# Nanobody substitutions against an HPt domain-containing protein

The target was an HPt domain-containing protein from Chloroflexota, possibly a single domain of it: MTQSYADKDSTTLPIWDRAAALRRLDGDEALLSELMDMLLNQIEEGIAHFAEAIERGDARGVEQTAHSLKGASASLGAERFRQCAFHLEQIGRSGDLSDAANALAKLREEAHLLRQAFRS

The starting nanobody, numbered sequentially along its chain: QVQLVESGGGLVQAGGSLRLSCAASGFSGRILTMAWYRQAPGKEREWVAAILASKGLARYADSVKGRFTISRDNAKNTVYLQMNSLKPEDTAVYYCNVLERDDGGTLERYWGQGTQVTVSA

Co-folded model of the target and the binder:
Amino acid sequence: MTQSYADKDSTTLPIWDRAAALRRLDGDEALLSELMDMLLNQIEEGIAHFAEAIERGDARGVEQTAHSLKGASASLGAERFRQCAFHLEQIGRSGDLSDAANALAKLREEAHLLRQAFRS
Amino acid sequence: QVQLVESGGGLVQAGGSLRLSCAASGFSGRILTMAWYRQAPGKEREWVAAILASKGLARYADSVKGRFTISRDNAKNTVYLQMNSLKPEDTAVYYCNVLERDDGGTLERYWGQGTQVTVSA
Repeated sequence: MTQSYADKDSTTLPIWDRAAALRRLDGDEALLSELMDMLLNQIEEGIAHFAEAIERGDARGVEQTAHSLKGASASLGAERFRQCAFHLEQIGRSGDLSDAANALAKLREEAHLLRQAFRS
Repeated sequence: QVQLVESGGGLVQAGGSLRLSCAASGFSGRILTMAWYRQAPGKEREWVAAILASKGLARYADSVKGRFTISRDNAKNTVYLQMNSLKPEDTAVYYCNVLERDDGGTLERYWGQGTQVTVSA
């Protein structure tokens, strides 16, 4: 069961598993589209919140923002992104933000890829 | 806590009509979709109709288009299913379903207990 989040962030997972997300939504394409729009907006807001929290040394803010993004992405076929959010959650939970900026950079990259996959 | 209460089921002759209601309460997050599913004996539960809370957009399974209408009372968080031109194959337990986005951004799906609709030939 235990897997390194770094290994799961490799090319072994799709950027966006639309088919899995659609199956969980019982084929409701309009709902999927709306939920993905909401997710991508939430991610953009979350990235700004992460940057502010990291600058302030606010580990609870990092954890809470990451927890929210992890939850929001979990059922929408965005497992690569979810793993990045989980990693930031763990960093925030630890109270040690030394790796937070690098983790945020990875999350930002995955968010860009996800947005491109949704728009294609 | 979340509660979904369906009503309006019953026995009706083919060609008849029924109106189902589902009153939703106890949500702490944002309701995204309210929907109806149905399950006939020995079959898997299937989606029937849904309405997006944000836009009021109604969507229907092909098998019910033109016969069923989903609508919502925004003030009461109540969703309705008007079922016209009923056929024996519409016989099923009908379930209300709500998709909520909670405070943490997680999607939660809730089900009612179901209401029986029986359509006789």

Nothing was measured, and every structure and outcome here came from computational prediction.

## CDR3 and the target helices

The mutant G105S, L107F, R109I ranked worse than the starting nanobody, which remained the running best. These CDR3 substitutions added a hydroxyl near target S68, put a ring where L107 had rested on target L35, and removed a positive charge near target D26. The mutant could not be placed reliably on the target, so its new contacts were unknown.

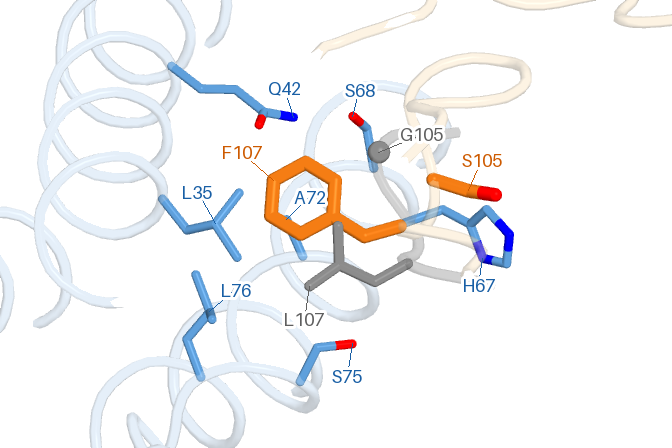
G105S and L107F near target L35, Q42, S68 and A72, with old side chains in gray, new ones in orange and target residues in blue. Throughout, dashed lines are the polar contacts of just the one model drawn; only those that persist from model to model count as bonds in the text.

L99N, T106I and R109I together were predicted to bind far worse and were dropped. Binder L99 had lain against target L31, while T106 had only grazed target G71. Again no dependable pose emerged. A polar asparagine may have been a poor partner for the target leucine, although the charge at binder position 109 was lost too.

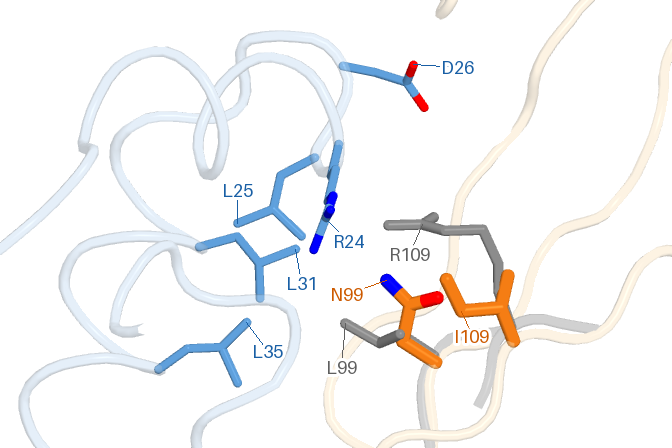
R109I and L99N near target L25, D26 and L31, with the mutant laid onto the earlier design's pose.

With R101K, G104N and T106V, the ranking stayed about the same, and the starting design was retained. Lysine preserved the hydrogen bond that arginine had made to target Q42. Binder N104 kept the backbone hydrogen bond to target S68 and added packing against H67, while V106 settled against target G71. The extra contact brought no evident advantage.

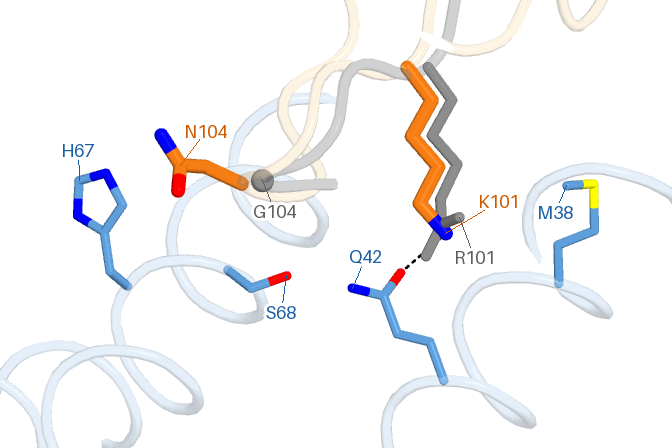
G104N and R101K with target M38, Q42, H67 and S68.

The mutant L52P, L99V, T106N came out roughly level in the prediction and was not kept. In CDR2, proline gave up most of the packing of L52 on target L31 and E34. Binder V99 still reached target L31, and N106 brushed target S75. The pose shifted: framework Y37 moved its hydrogen bond from target D26 to D28, binder T33 gained one to target E34, and binder L32 left target M38. These exchanges may have offset one another.

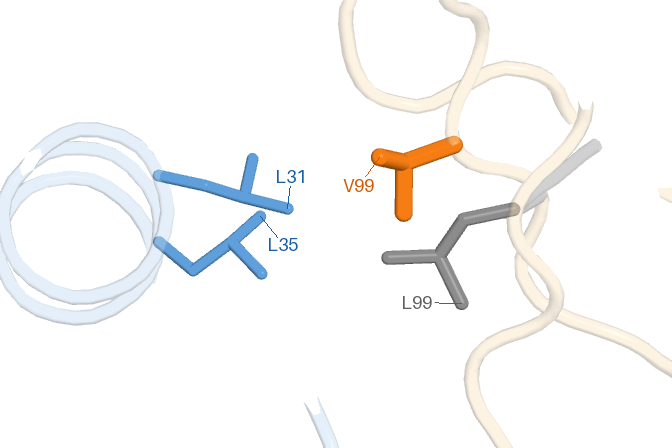
L99V with target L31 and L35.

## The surface around target H67 and S68, and the flanking contacts

L32V, G104D and G105N were predicted to strengthen binding, and this mutant became the running best. Binder G104 had bonded to target S68 through its backbone, whereas aspartate lay against target H67 and hydrogen-bonded to it. N105 replaced a glycine that made little contact, hydrogen-bonding to the side chain and backbone of target S68 and packing on S68 and A72.

In CDR1, the shorter V32 loosened contact with target L35 and M38. Binder R101 lost its bond to target Q42, and binder K55 came to rest on target E34. The new polar contacts in CDR3 plausibly outweighed the losses, though no substitution was tested alone.

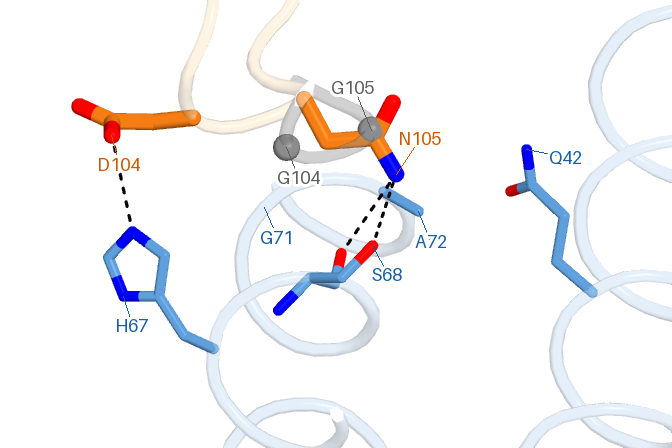
G105N and G104D with target H67, S68, G71 and A72.

The combination R59L, D104P, L107M fell far behind in the prediction and was discarded. Binder R59, in CDR2, had formed a salt bridge with target D28, which leucine cannot do. Proline likewise could not reproduce the hydrogen bond from D104 to target H67, and methionine altered the side chain facing target L35. With no trustworthy pose, these remained only possible causes.

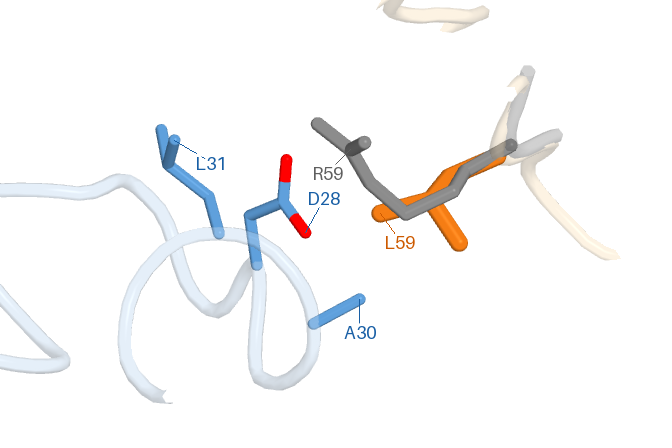
R59L near target D28, A30 and L31, with the mutant laid onto the earlier design's pose.

## The leucine patch and its acidic rim

S54R, L99Y and T106V ranked higher, and all three were carried forward. Binder S54 had no lasting contact in the running best, but arginine formed a salt bridge with target E34. L99 had by then only skimmed the target leucines, whereas the larger tyrosine packed against L25 and L31. V106 again sat on target G71. Since T106V had also appeared in a mutant that ranked level, the salt bridge and aromatic packing seemed the likelier contributors.

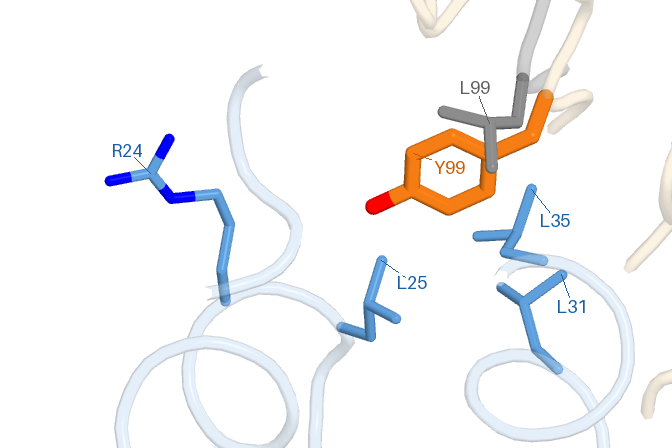
L99Y with target R24, L25, L31 and L35.

A50P, D104Y and R109N were predicted to weaken binding greatly and were not adopted. Proline in CDR2, like the alanine before it, hardly reached target D28, and tyrosine still lay against target H67. The clearest change was at binder R109, which had come to form a salt bridge with target D26; the short, neutral asparagine held no contact. Binder K55 also lost its packing on target E34. Losing the charge pair may have mattered, as might proline's constraint on the backbone.

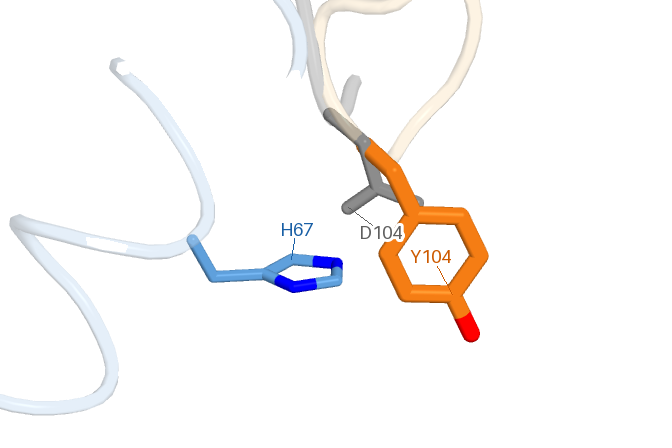
D104Y with target H67.

The mutant S28T, R101F, R109Q ranked lower, leaving the running best unchanged. Binder position 28, in CDR1, stayed clear of the target. Phenylalanine extended the packing at 101 from target M38 to L35 and A72, and the backbone of binder L107 gained hydrogen bonds to target R24 and S75. However, Q109 lost the salt bridge to target D26, binder Y37 let go of the same aspartate, and binder L52 left target L31. The losses around D26 may have outweighed the gains.

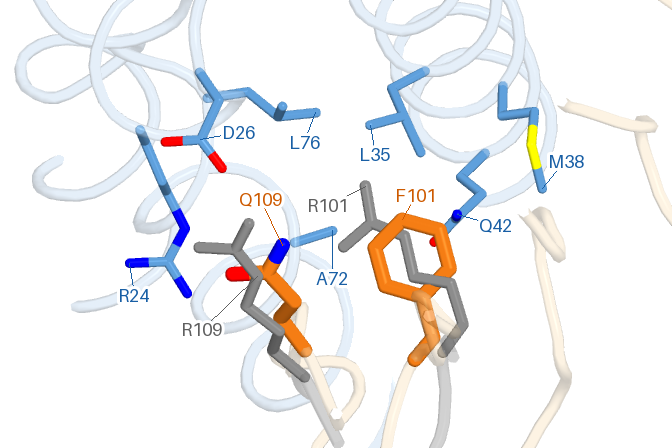
R101F and R109Q with target D26, L35, M38 and A72.

## CDR1 and neighboring CDR3 positions

T33Q alone came out ahead in the prediction and joined the running best. Threonine had packed against target L31. Glutamine kept that contact and added a hydrogen bond to D28 in the nearby target loop. Elsewhere, binder N105 gained packing on target G71, while binder Y37 lost its packing on target D26. The gain belonged to this one substitution, probably because the longer side chain could touch the leucine and still bring its amide to the aspartate.

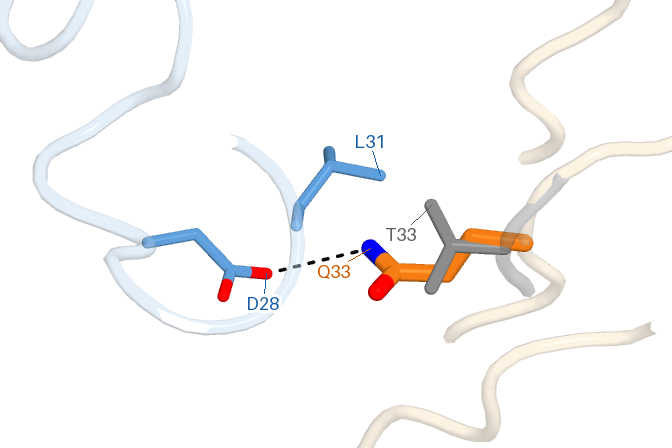
T33Q with target D28 and L31.

R30P, E100S and R101F were predicted to bind better and were all kept. Binder R30 had only brushed target M38 and Q42, and neither P30 nor either residue at 100 held a contact. R101, which in the running best had packed on target A72 and bonded to its backbone, gave way to a phenylalanine resting on target M38. Binder N105 traded packing on target G71 and A72 for a hydrogen bond to Q42 and a backbone-to-backbone bond with A72.

An aromatic ring suits a methionine surface, but R101F had also been part of a lower-ranked mutant. Its company evidently mattered, and this time binder R109 was intact.

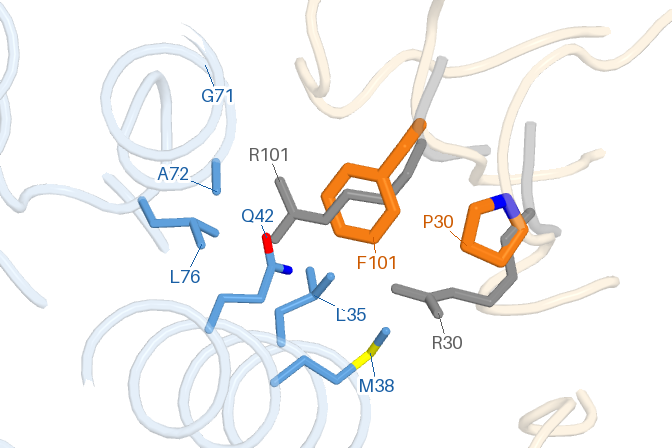
R101F and R30P with target L35, M38, Q42 and A72.

## CDR2 and CDR3 across the binding face

The mutant R59F, Y99S, L107F ranked far worse and was set aside. F59 lost both the salt bridge to target D28 and the packing on A30. The small S99 gave up most of tyrosine's contact with target L25 and L31, and binder L52 also left L31. F107 spread from target L35 onto L25 and L31, and binder F101 and R109 gained contacts, but these apparently could not make up for the losses.

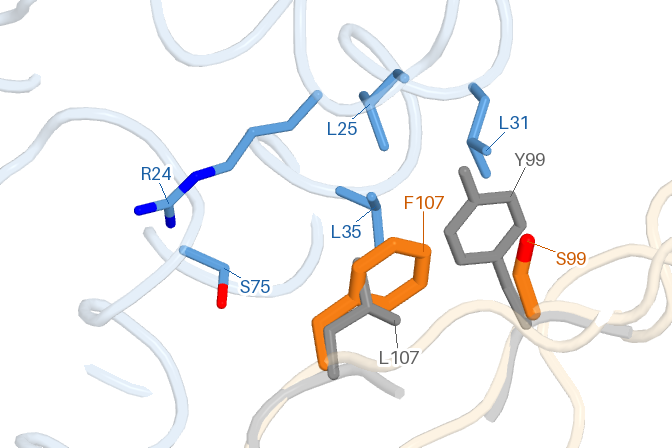
L107F and Y99S with target L25, L31 and L35.

On its own, N105R was predicted to weaken binding, so asparagine stayed. Arginine packed on target S68 and A72 and preserved the backbone bond with A72, but lost the hydrogen bonds to target Q42 and S68. Binder F101 gained contact with target L35. The site appeared to favor a compact amide, which can both donate and accept hydrogen bonds, over a long, charged side chain.

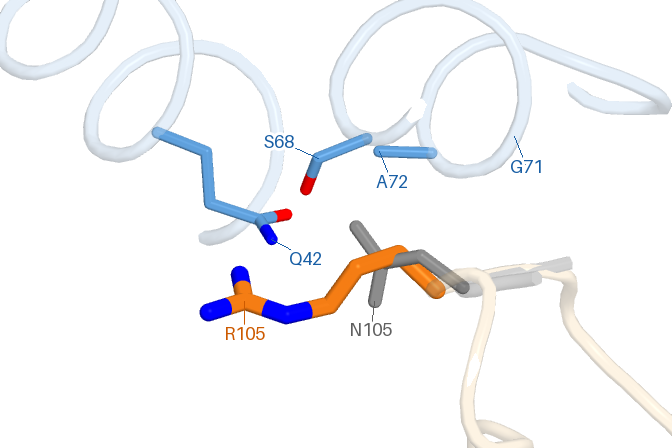
N105R with target Q42, S68, G71 and A72.

L52F, K55R and L107F came out far behind in the prediction and were not carried forward. F52 added target A30 to its contacts with L31 and E34, and F107 added target L25 to L35. R55 kept the salt bridge that lysine had by then formed with target E34, but not its packing. Binder Q33 lost its bond to target D28, and binder D104 its packing on target H67. The bulkier rings may have disturbed the fit, though the contacts did not fully explain so large a drop.

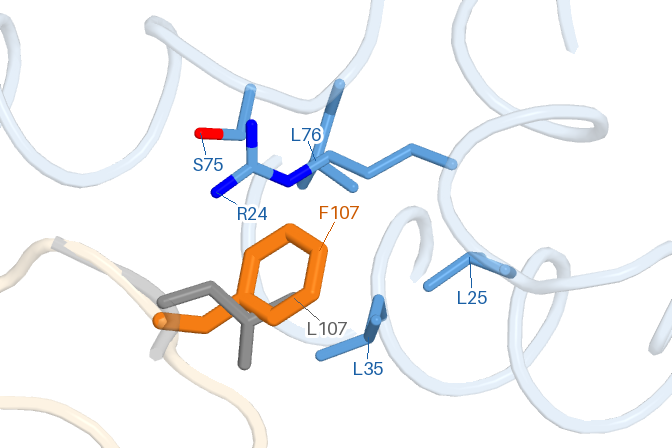
L107F with target R24, L25, L35 and S75.

With Q33N, L52A and V106A, the nanobody ranked lower, and the running best stood. N33 still touched target L31 but no longer bonded to D28, consistent with a need for glutamine's extra reach. A52 surrendered most of leucine's packing on target L31 and E34, while A106 stayed on target G71. Binder V32 left target M38 and binder K55 lost its salt bridge, although binder Y37 and Y99 gained contacts with target D26 and R24, respectively.

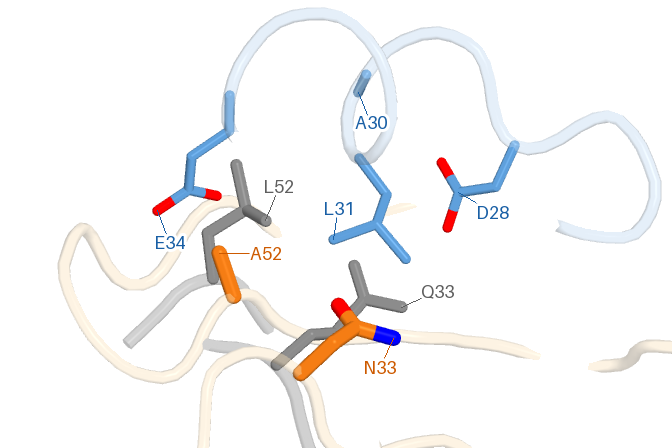
Q33N and L52A with target D28, A30, L31 and E34.

R54W, N105R and L107Q were predicted to bind far worse and were dropped. Binder R54 had by then been only lightly touching target E34 and M38, and tryptophan added bulk there. N105R had already ranked worse alone, and L107Q put a polar amide in place of the leucine on target L35. No reliable pose was obtained to distinguish these possible causes.

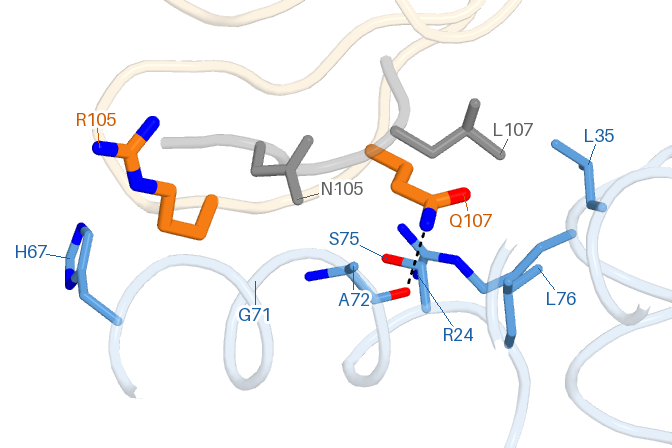
L107Q and N105R near target L35, H67, G71 and A72.

The ranking was essentially unchanged by A53V and A58T in CDR2 together with E108H in CDR3, and the running best was retained. None of these positions held a contact with the target before or after substitution, which fitted the lack of effect.

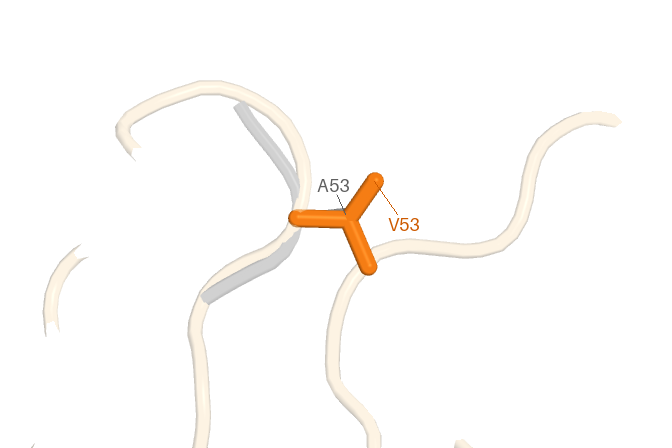
A53V, with no target residue close enough to be drawn.

## The assembled interface

The overall best design carried R30P, L32V, T33Q, S54R, L99Y, E100S, R101F, G104D, G105N and T106V. It was predicted to bind far better than the starting nanobody, with a confidently modelled interface.

Its sequence: QVQLVESGGGLVQAGGSLRLSCAASGFSGPIVQMAWYRQAPGKEREWVAAILARKGLARYADSVKGRFTISRDNAKNTVYLQMNSLKPEDTAVYYCNVYSFDDDNVLERYWGQGTQVTVSA

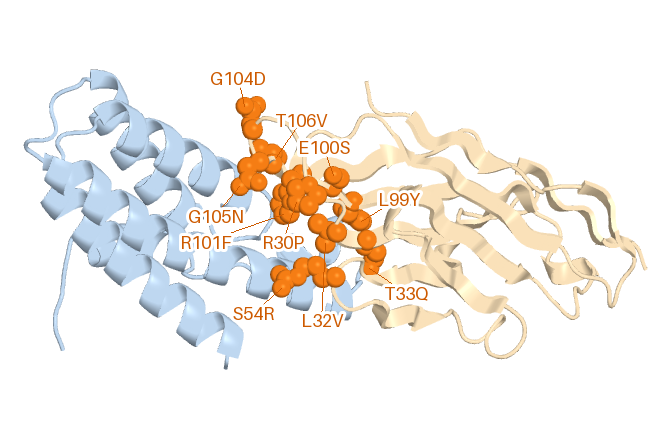
The whole final complex, with the target in pale blue, the binder in pale orange and side chains that differ from the start as orange spheres.

## What the predictions favored

The predictions favored nonpolar cover for target L25, L31, L35 and M38, supplied by aromatic Y99 and F101 and aliphatic V32, L52 and L107 on the binder. Mutants with small polar residues at 99 ranked far worse. Every mutant replacing L107 also fell behind, even when phenylalanine added contacts, though always alongside other substitutions.

The target's acidic rim favored positive charges and hydrogen-bond donors: binder R109 and Y37 for D26, R59 and Q33 for D28, and K55 for E34. Glutamine at 33 was the only gain shown in isolation. Removing arginine at 59 or 109 consistently accompanied a worse prediction, although neither was tested alone.

Around target Q42, H67, S68 and A72, the predictions favored short polar side chains, binder D104 and N105, with V106 resting on target G71. The clearest substitution to avoid was arginine at 105, and mutants with proline or tyrosine at 104 also fared poorly. Across the interface, added bulk did not pay when existing hydrogen bonds or salt bridges were lost.